# Editing a minibinder against a ChrB N-terminal domain-containing protein

The target is a ChrB N-terminal domain-containing protein from Bacillales.

Target sequence: MNWILFVYKIPPKPTKYRAAVWREMKKIGALYLQDGVCLVPDFDDVQLYISALGEKIVSFGGHEYSFHSKAFSEEQNKDLIRQFDEAREKEYEELIPWIQSIMQYFEEEEAWEYSESQIQKIKEEFRKMQRQFQIVSSRDYFETAMGKKLQLMIDQCRKQMNQHF

Starting minibinder: GKEEKREELEELEKQLKKEIEAARKFIEKFKKRVEELKEELKENSDDSDDDDKRKLQRKIAQLKEWIDLLKDDEEEAEEELEEVEEELEKL

Predicted starting complex, target first:
């Protein structure tokens, strides 16, 4: 498996540029090896996004280098994949109680007595939860088992919502 | 003074315009990629298995999320550019 090694340097001021780049890297699930040194999977669409981020860094007066790279050993490669997956699993674990709380609305006998206002609140909560899942899933590069499980739970929740509302 | 502030604002204006242009360029590249994947999904709908369809759909969703991130960047930069241009008019 190939990785993009992304190395960058941003001017020390204004400090907002460093924070902006850090947020962008976190949003795509980049693995920070240290400040200014990141790994992402070397997939074609990831390459395109890294190019966009590189141009943004240059617009800030910074510098960047990107390398196609491989881990020296299969053990290192598996450890890198594991670190990516663990980050996703942690994010998915935060969603589980949220999904379960929404599903609880349909398992109670009182589900048939919800007002229109309550129904809209439940639907909006579902949309917010689904959006957070899509965000995490967009950086789930290795298709974790937990991501697949949560997709099934969300599909079931949507089905229950459509049957009751 | 005023001249030094004017030079700082003009440099910031230049940087923001570059940021906006870059964001627009990559938004269009990702939109084109999304359309390519949608066409691939359409061509495979009758003969492909569920795993292949799911992979294409996941890629499309990922690219759409990245387009939204770039649109947020563009909007933020456009708002900041408006503020900078207003400040320049006051000088």
């Amino acid at each position: 498996m190939n990785w993009i090694l992304f190395v960058y340097k941003i001017p020390p001021k204004p400090t907002k540029y460093r924070a902006a780049v850090w947020r962008e890297m976190k949003k795509i699930g980049a693995l920070y090896l240290q400040d200014g040194v990141c790994l992402v999977p070397d997939f074609d669409d990831v390459q395109l996004y890294i190019s966009a981020l590189g141009e943004k860094i240059v617009s800030f007066g910074g510098h960047e280098y990107s390398f196609h790279s491989k881990a020296f050993s299969e053990e290192q490669n598996k450890d890198l994949i594991r670190q990516f997956d663990e980050a996703r699993e942690k994010e998915y674990e935060e969603l589980i109680p949220w999904i379960q709380s929404i599903m609880q609305y349909f398992e109670e006998e009182e589900a048939w007595e919800y007002s229109e206002s309550q129904i809209q609140k439940i639907k909006e909560e579902f949309r917010k939860m689904q959006r957070q899942f899509q965000i995490v899933s967009s950086r789930d590069y290795f298709e974790t088992a937990m991501g697949k499980k949560l997709q099934l739970m969300i599909d079931q929740c949507r089905k229950q919502m459509n049957q009751h509302f | 003074g005023k001249e030094e502030k004017r030079e700082e604002l003009e440099e910031l204006e230049k940087q923001l315009k570059k940021e906006i242009e870059a964001a627009r360029k990559f938004i269009e590249k990702f939109k084109k990629r999304v359309e390519e994947l949608k066409e691939e999904l359409k061509e495979n709908s009758d003969d492909s298995d569920d795993d292949d369809k799911r992979k294409l759909q996941r890629k499309i969703a990922q690219l759409k999320e990245w387009i939204d991130l770039l649109k947020d960047d563009e909007e933020e930069a456009e708002e900041e550019l408006e503020e900078v241009e207003e400040e320049l008019e006051k000088l």

All structures and outcomes here are computed predictions of the interface, untested by experiment.

## 1. What does Glu19 to Tyr do in the binder's first helix?

Result: The design ranks far better and becomes the parent. Glu19 only grazes the target, whereas tyrosine packs against the target's Glu55, Lys56 and Ser59. An uncharged side chain that can lie along this helix probably suits it better than an acid.

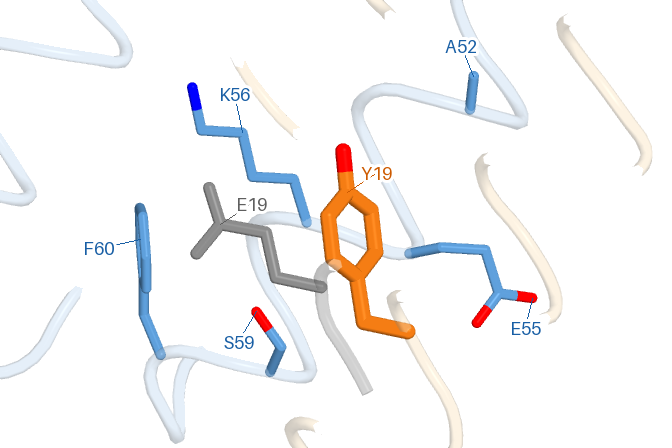
Glu19 to Tyr near target Glu55, Lys56 and Ser59, with the old side chain gray, the new one orange and target residues blue. Each close-up shows one of several predicted models, with close polar atoms joined by dashes; the text counts only contacts that most of the models share.

## 2. What about Phe30 to Leu with Arg33 to Tyr?

Result: Predicted affinity decreases sharply, and the parent stays. These first-helix edits replace a ring resting on the target's Leu48 and Tyr49 and a salt bridge to its Asp45. The variant cannot be placed reliably, so its new contacts are unknown.

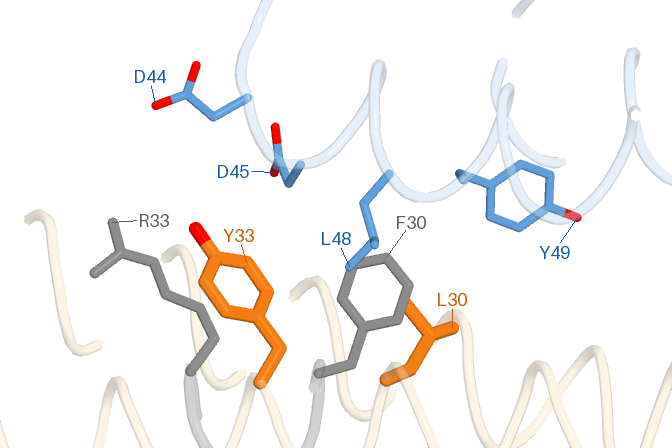
Phe30 to Leu and Arg33 to Tyr near target Asp45, Leu48 and Tyr49.

## 3. How do Tyr19 to Pro, Phe26 to Met and Leu69 to Met fare?

Result: The trio ranks far worse and is dropped. In the first helix, Pro19 loses the target's Glu55, and Met26 keeps Leu48 and Ala52 but loses Ser51 and Glu55. Met69, in the second helix, keeps leucine's partners. Thinner packing and proline's tendency to disrupt helices may both contribute.

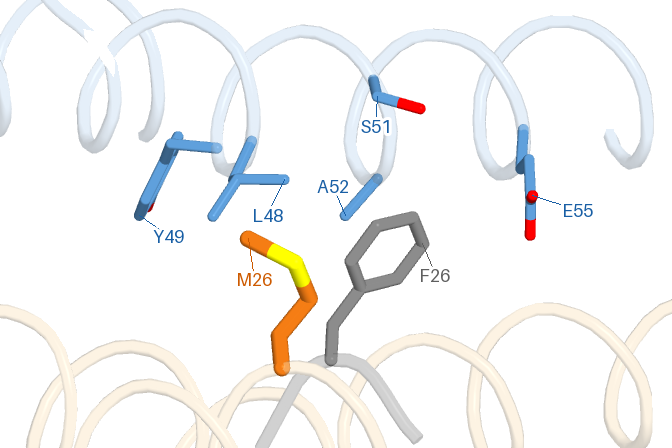
Phe26 to Met near target Leu48, Ser51, Ala52 and Glu55.

## 4. What happens with Tyr19 to Val?

Result: The ranking barely moves, so tyrosine stays. Valine trades the ring's contacts for the target's Phe60, while binder Lys25 regains a salt bridge to target Glu55. A small hydrophobic side chain apparently serves here too.

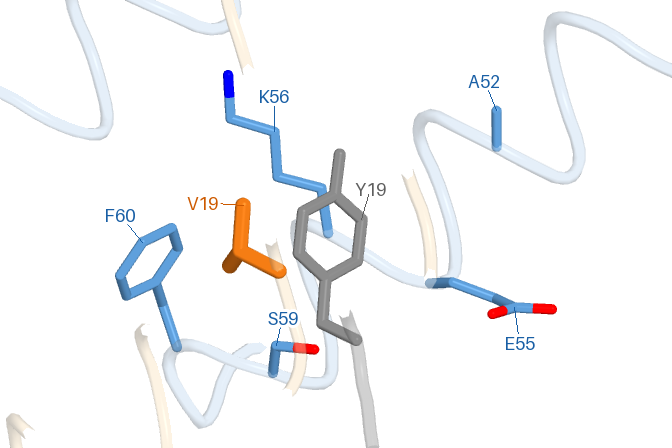
Tyr19 to Val near target Glu55, Lys56, Ser59 and Phe60.

## 5. What does Glu65 to Asp do in the second helix?

Result: This design is expected to be a weaker binder and is set aside. Aspartate keeps the salt bridge to the target's Arg131 but no longer packs on Ser138. With charge unchanged, the shorter reach is a plausible cause.

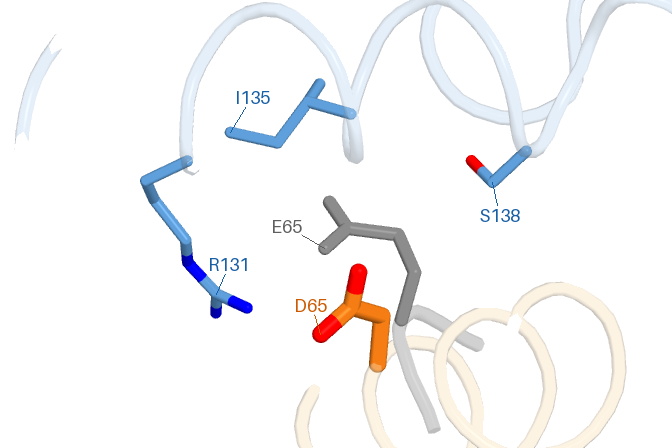
Glu65 to Asp near target Arg131, Ile135 and Ser138.

## 6. What about Phe26 to Trp, Arg54 to Tyr and Leu69 to Val?

Result: Predicted affinity falls steeply, leaving the parent in place. Trp26 keeps phenylalanine's partners and adds a hydrogen bond to the target's Glu55. In the second helix, Tyr54 swaps a salt bridge with target Asp155 for packing on Lys148 and Gln151, and Val69 leaves target Lys27 and Tyr49 for Glu24. Any of these edits could be responsible.

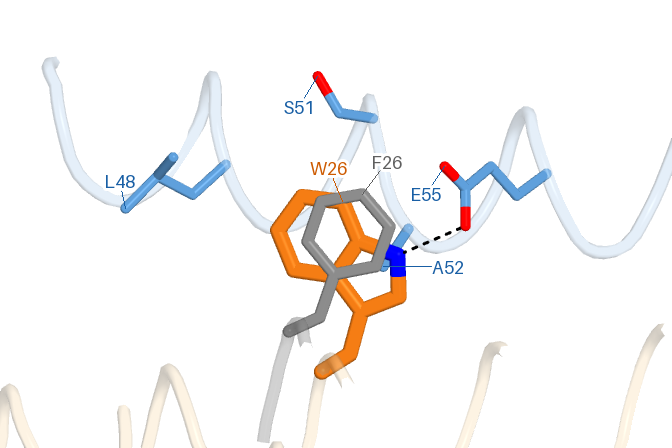
Phe26 to Trp near target Leu48, Ser51, Ala52 and Glu55.

## 7. How does Glu65 to Tyr with Trp66 to Phe compare?

Result: The pair ranks better, and both second-helix edits carry forward. Tyr65 gives up the salt bridge to the target's Arg131, but packs on Ile135 and Ser138 and hydrogen-bonds to Arg139 and the Lys27 backbone. Phe66 retains target Asp45 and Tyr49 while losing Ile28, Val46 and Tyr141. Tyrosine's reach may help, though neither edit is tested alone.

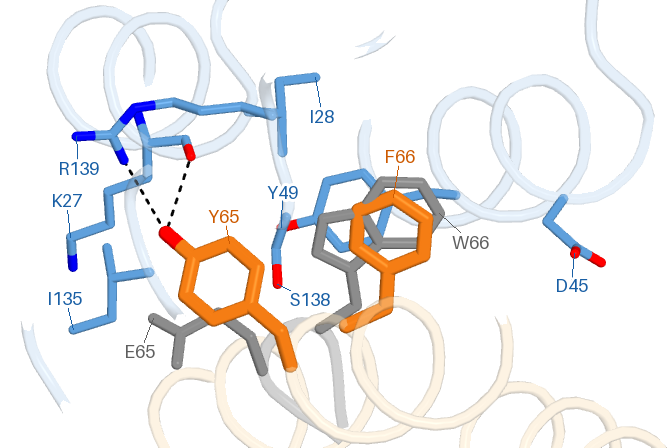
Glu65 to Tyr and Trp66 to Phe near target Lys27, Asp45, Tyr49, Ile135, Ser138 and Arg139.

## 8. What follows from Phe26 to Ile, Lys29 to Pro and Leu63 to Lys?

Result: A much weaker binder is predicted, and the edits are discarded. Ile26 loses the target's Glu55, and Pro29 hardly reaches Leu48, where lysine packed. Second-helix Lys63 adds a salt bridge to target Asp45, but that may not offset a first helix strained by proline.

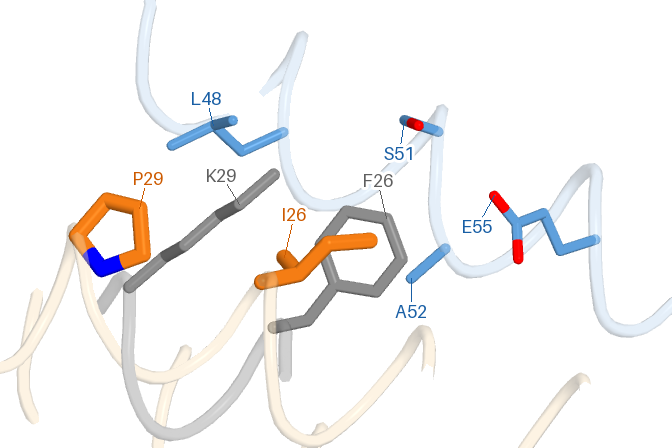
Phe26 to Ile and Lys29 to Pro near target Leu48, Ser51, Ala52 and Glu55.

## 9. What about Tyr19 to Gln, Phe30 to Val and Arg33 to Asn?

Result: The design ranks far below the parent, which stays. Gln19 hydrogen-bonds to the target's Ser59 but loses Glu55, Val30 loses Tyr49, and Asn33 forfeits the Asp45 salt bridge. As in step 2, binder positions 30 and 33 change together, suggesting that at least one matters.

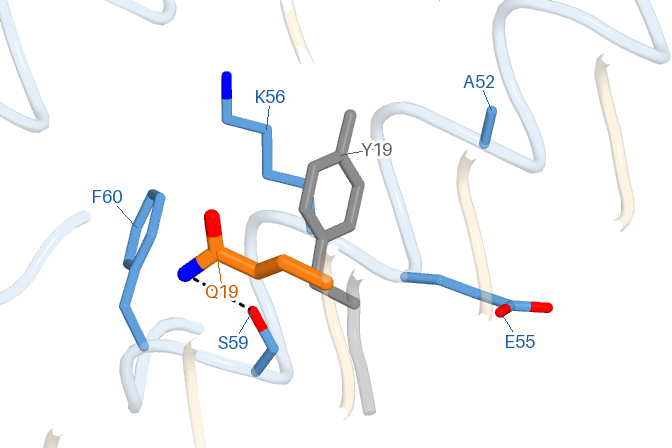
Tyr19 to Gln near target Glu55, Lys56 and Ser59.

## 10. What do Val34 to Ile and Asp68 to Glu change?

Result: Predicted affinity is essentially unchanged, and neither is kept. First-helix position 34 has no lasting target contact either way. The longer Glu68, in the second helix, reaches the target's Arg131, but exposed salt bridges often contribute little.

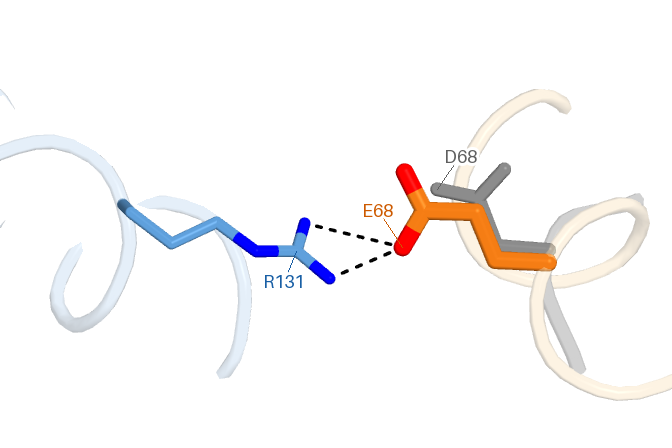
Asp68 to Glu near target Arg131.

## 11. How do Tyr19 to Ile, Ala22 to Ile and Gln62 to Arg fare?

Result: Predicted affinity increases, making this the parent. In the first helix, Ile19 packs only on the target's Lys56, and Ile22 rests on Glu55 as alanine did. Second-helix Arg62 loses a hydrogen bond to the target's Ser138 backbone but still packs on that residue, adding Tyr141 and a salt bridge to Asp45. A long cation plausibly suits this acidic, aromatic spot, though the edits share the credit.

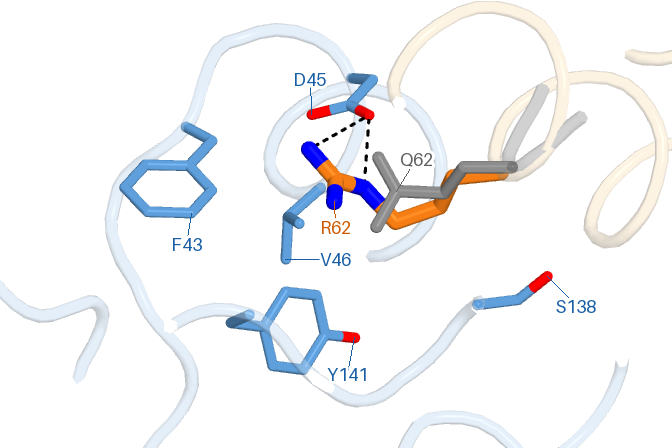
Gln62 to Arg near target Asp45, Ser138 and Tyr141.

## 12. What about Phe26 to Tyr, Asp52 to Glu and Arg54 to His?

Result: The design ranks level with the parent and is not adopted. Tyr26 preserves the ring's packing and adds a hydrogen bond to the target's Glu55. In the second helix, position 52 stays clear of the target, and His54 replaces a salt bridge to target Glu143 with a hydrogen bond and packing. These swaps seem tolerable together.

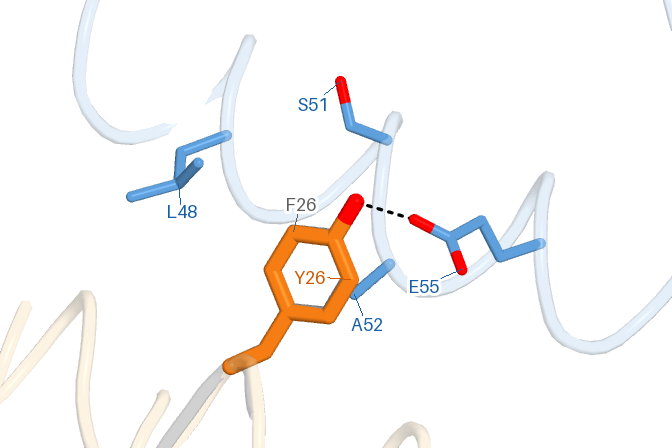
Phe26 to Tyr near target Leu48, Ser51, Ala52 and Glu55.

## 13. What does Leu37 to Tyr do?

Result: The ranking holds steady, and leucine stays. Neither side chain at this first-helix position touches the target consistently. Binder Arg33 and Lys59 lose salt bridges to target Asp44, with Arg33 bonding to its backbone instead, so those bridges may be dispensable.

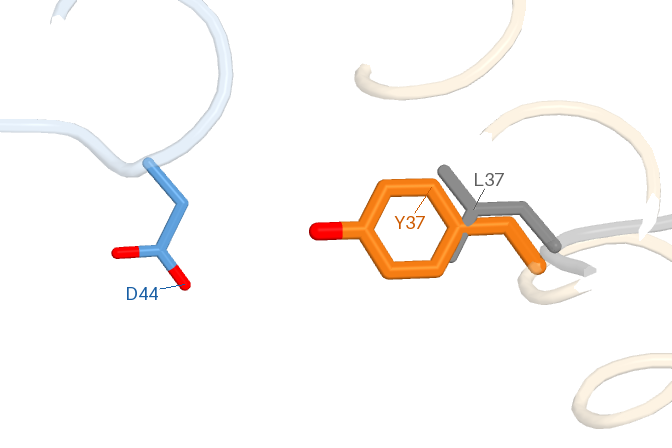
Leu37 to Tyr near target Asp44.

## 14. How does Lys17 to Leu with Ala61 to Gln compare?

Result: Predicted binding is about the same, so the parent remains. First-helix position 17 sits outside the interface. Second-helix Ala61 just brushes the target's Ser138, while glutamine hydrogen-bonds to Ser137, Ser138 and the Gln134 backbone. These bonds may merely replace ones to water.

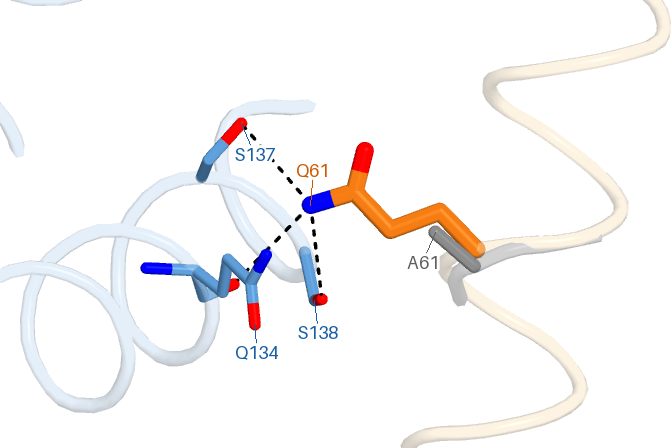
Ala61 to Gln near target Gln134, Ser137 and Ser138.

## 15. What happens with Arg62 to Ile and Leu69 to Val?

Result: The pair ranks far worse and is dropped. Ile62 keeps the target's Ser138 but loses Tyr141 and the Asp45 salt bridge. Val69 retains target Lys27 and Tyr49. Losing arginine is a likely cause, but Val69 also features in step 6 and could share the blame.

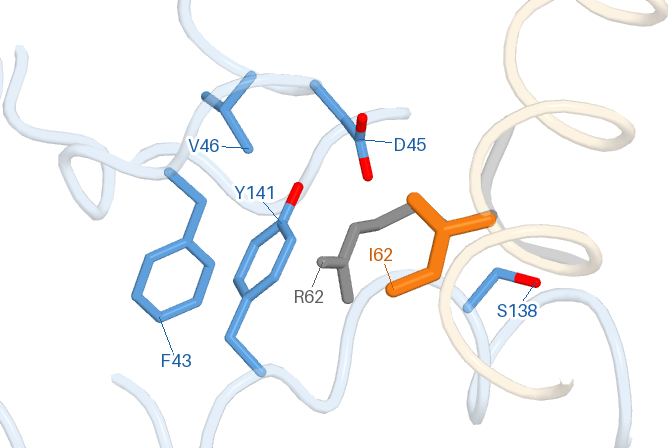
Arg62 to Ile near target Asp45, Ser138 and Tyr141.

## What this target wants

The best design comes from step 11. It ranks far better than the start, has a confidently predicted interface, and carries Ile19, Ile22, Arg62, Tyr65 and Phe66.

Final sequence: GKEEKREELEELEKQLKKIIEIARKFIEKFKKRVEELKEELKENSDDSDDDDKRKLQRKIARLKYFIDLLKDDEEEAEEELEEVEEELEKL

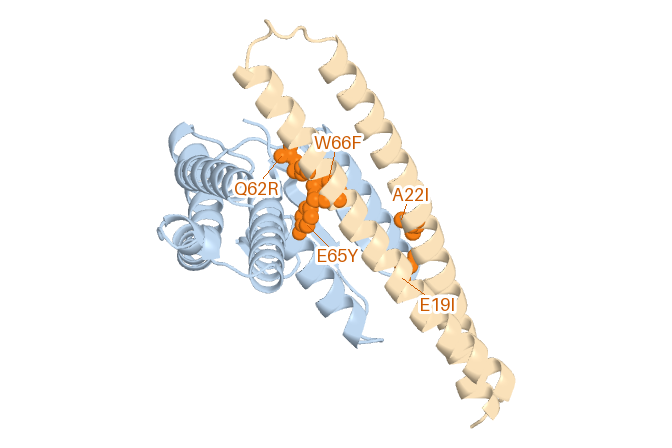
The final complex, with the target pale blue, the binder pale orange and side chains that differ from the start as orange spheres.

The predictions favor aromatic rings at binder positions 26, 30 and 66, covering the target helix around Leu48, Tyr49 and Ala52. At binder position 19, beside target Lys56, they favor a hydrophobic side chain over glutamate, with tyrosine, valine and isoleucine all accommodated.

Better-ranked designs also put Tyr65 against target Ile135 and Ser138, and Arg62 between target Asp45 and Tyr141. Binder Arg33 faces the same acidic patch, while Leu69 covers target Lys27 and Tyr49.

The predictions argue against shortening position 65 to aspartate. On evidence from combined edits only, they also discourage first-helix prolines, non-aromatic residues at 26 or 30, valine at 69, and removing arginine from 33 or 62. Extra polar contacts from positions 61 and 68 bring no evident gain.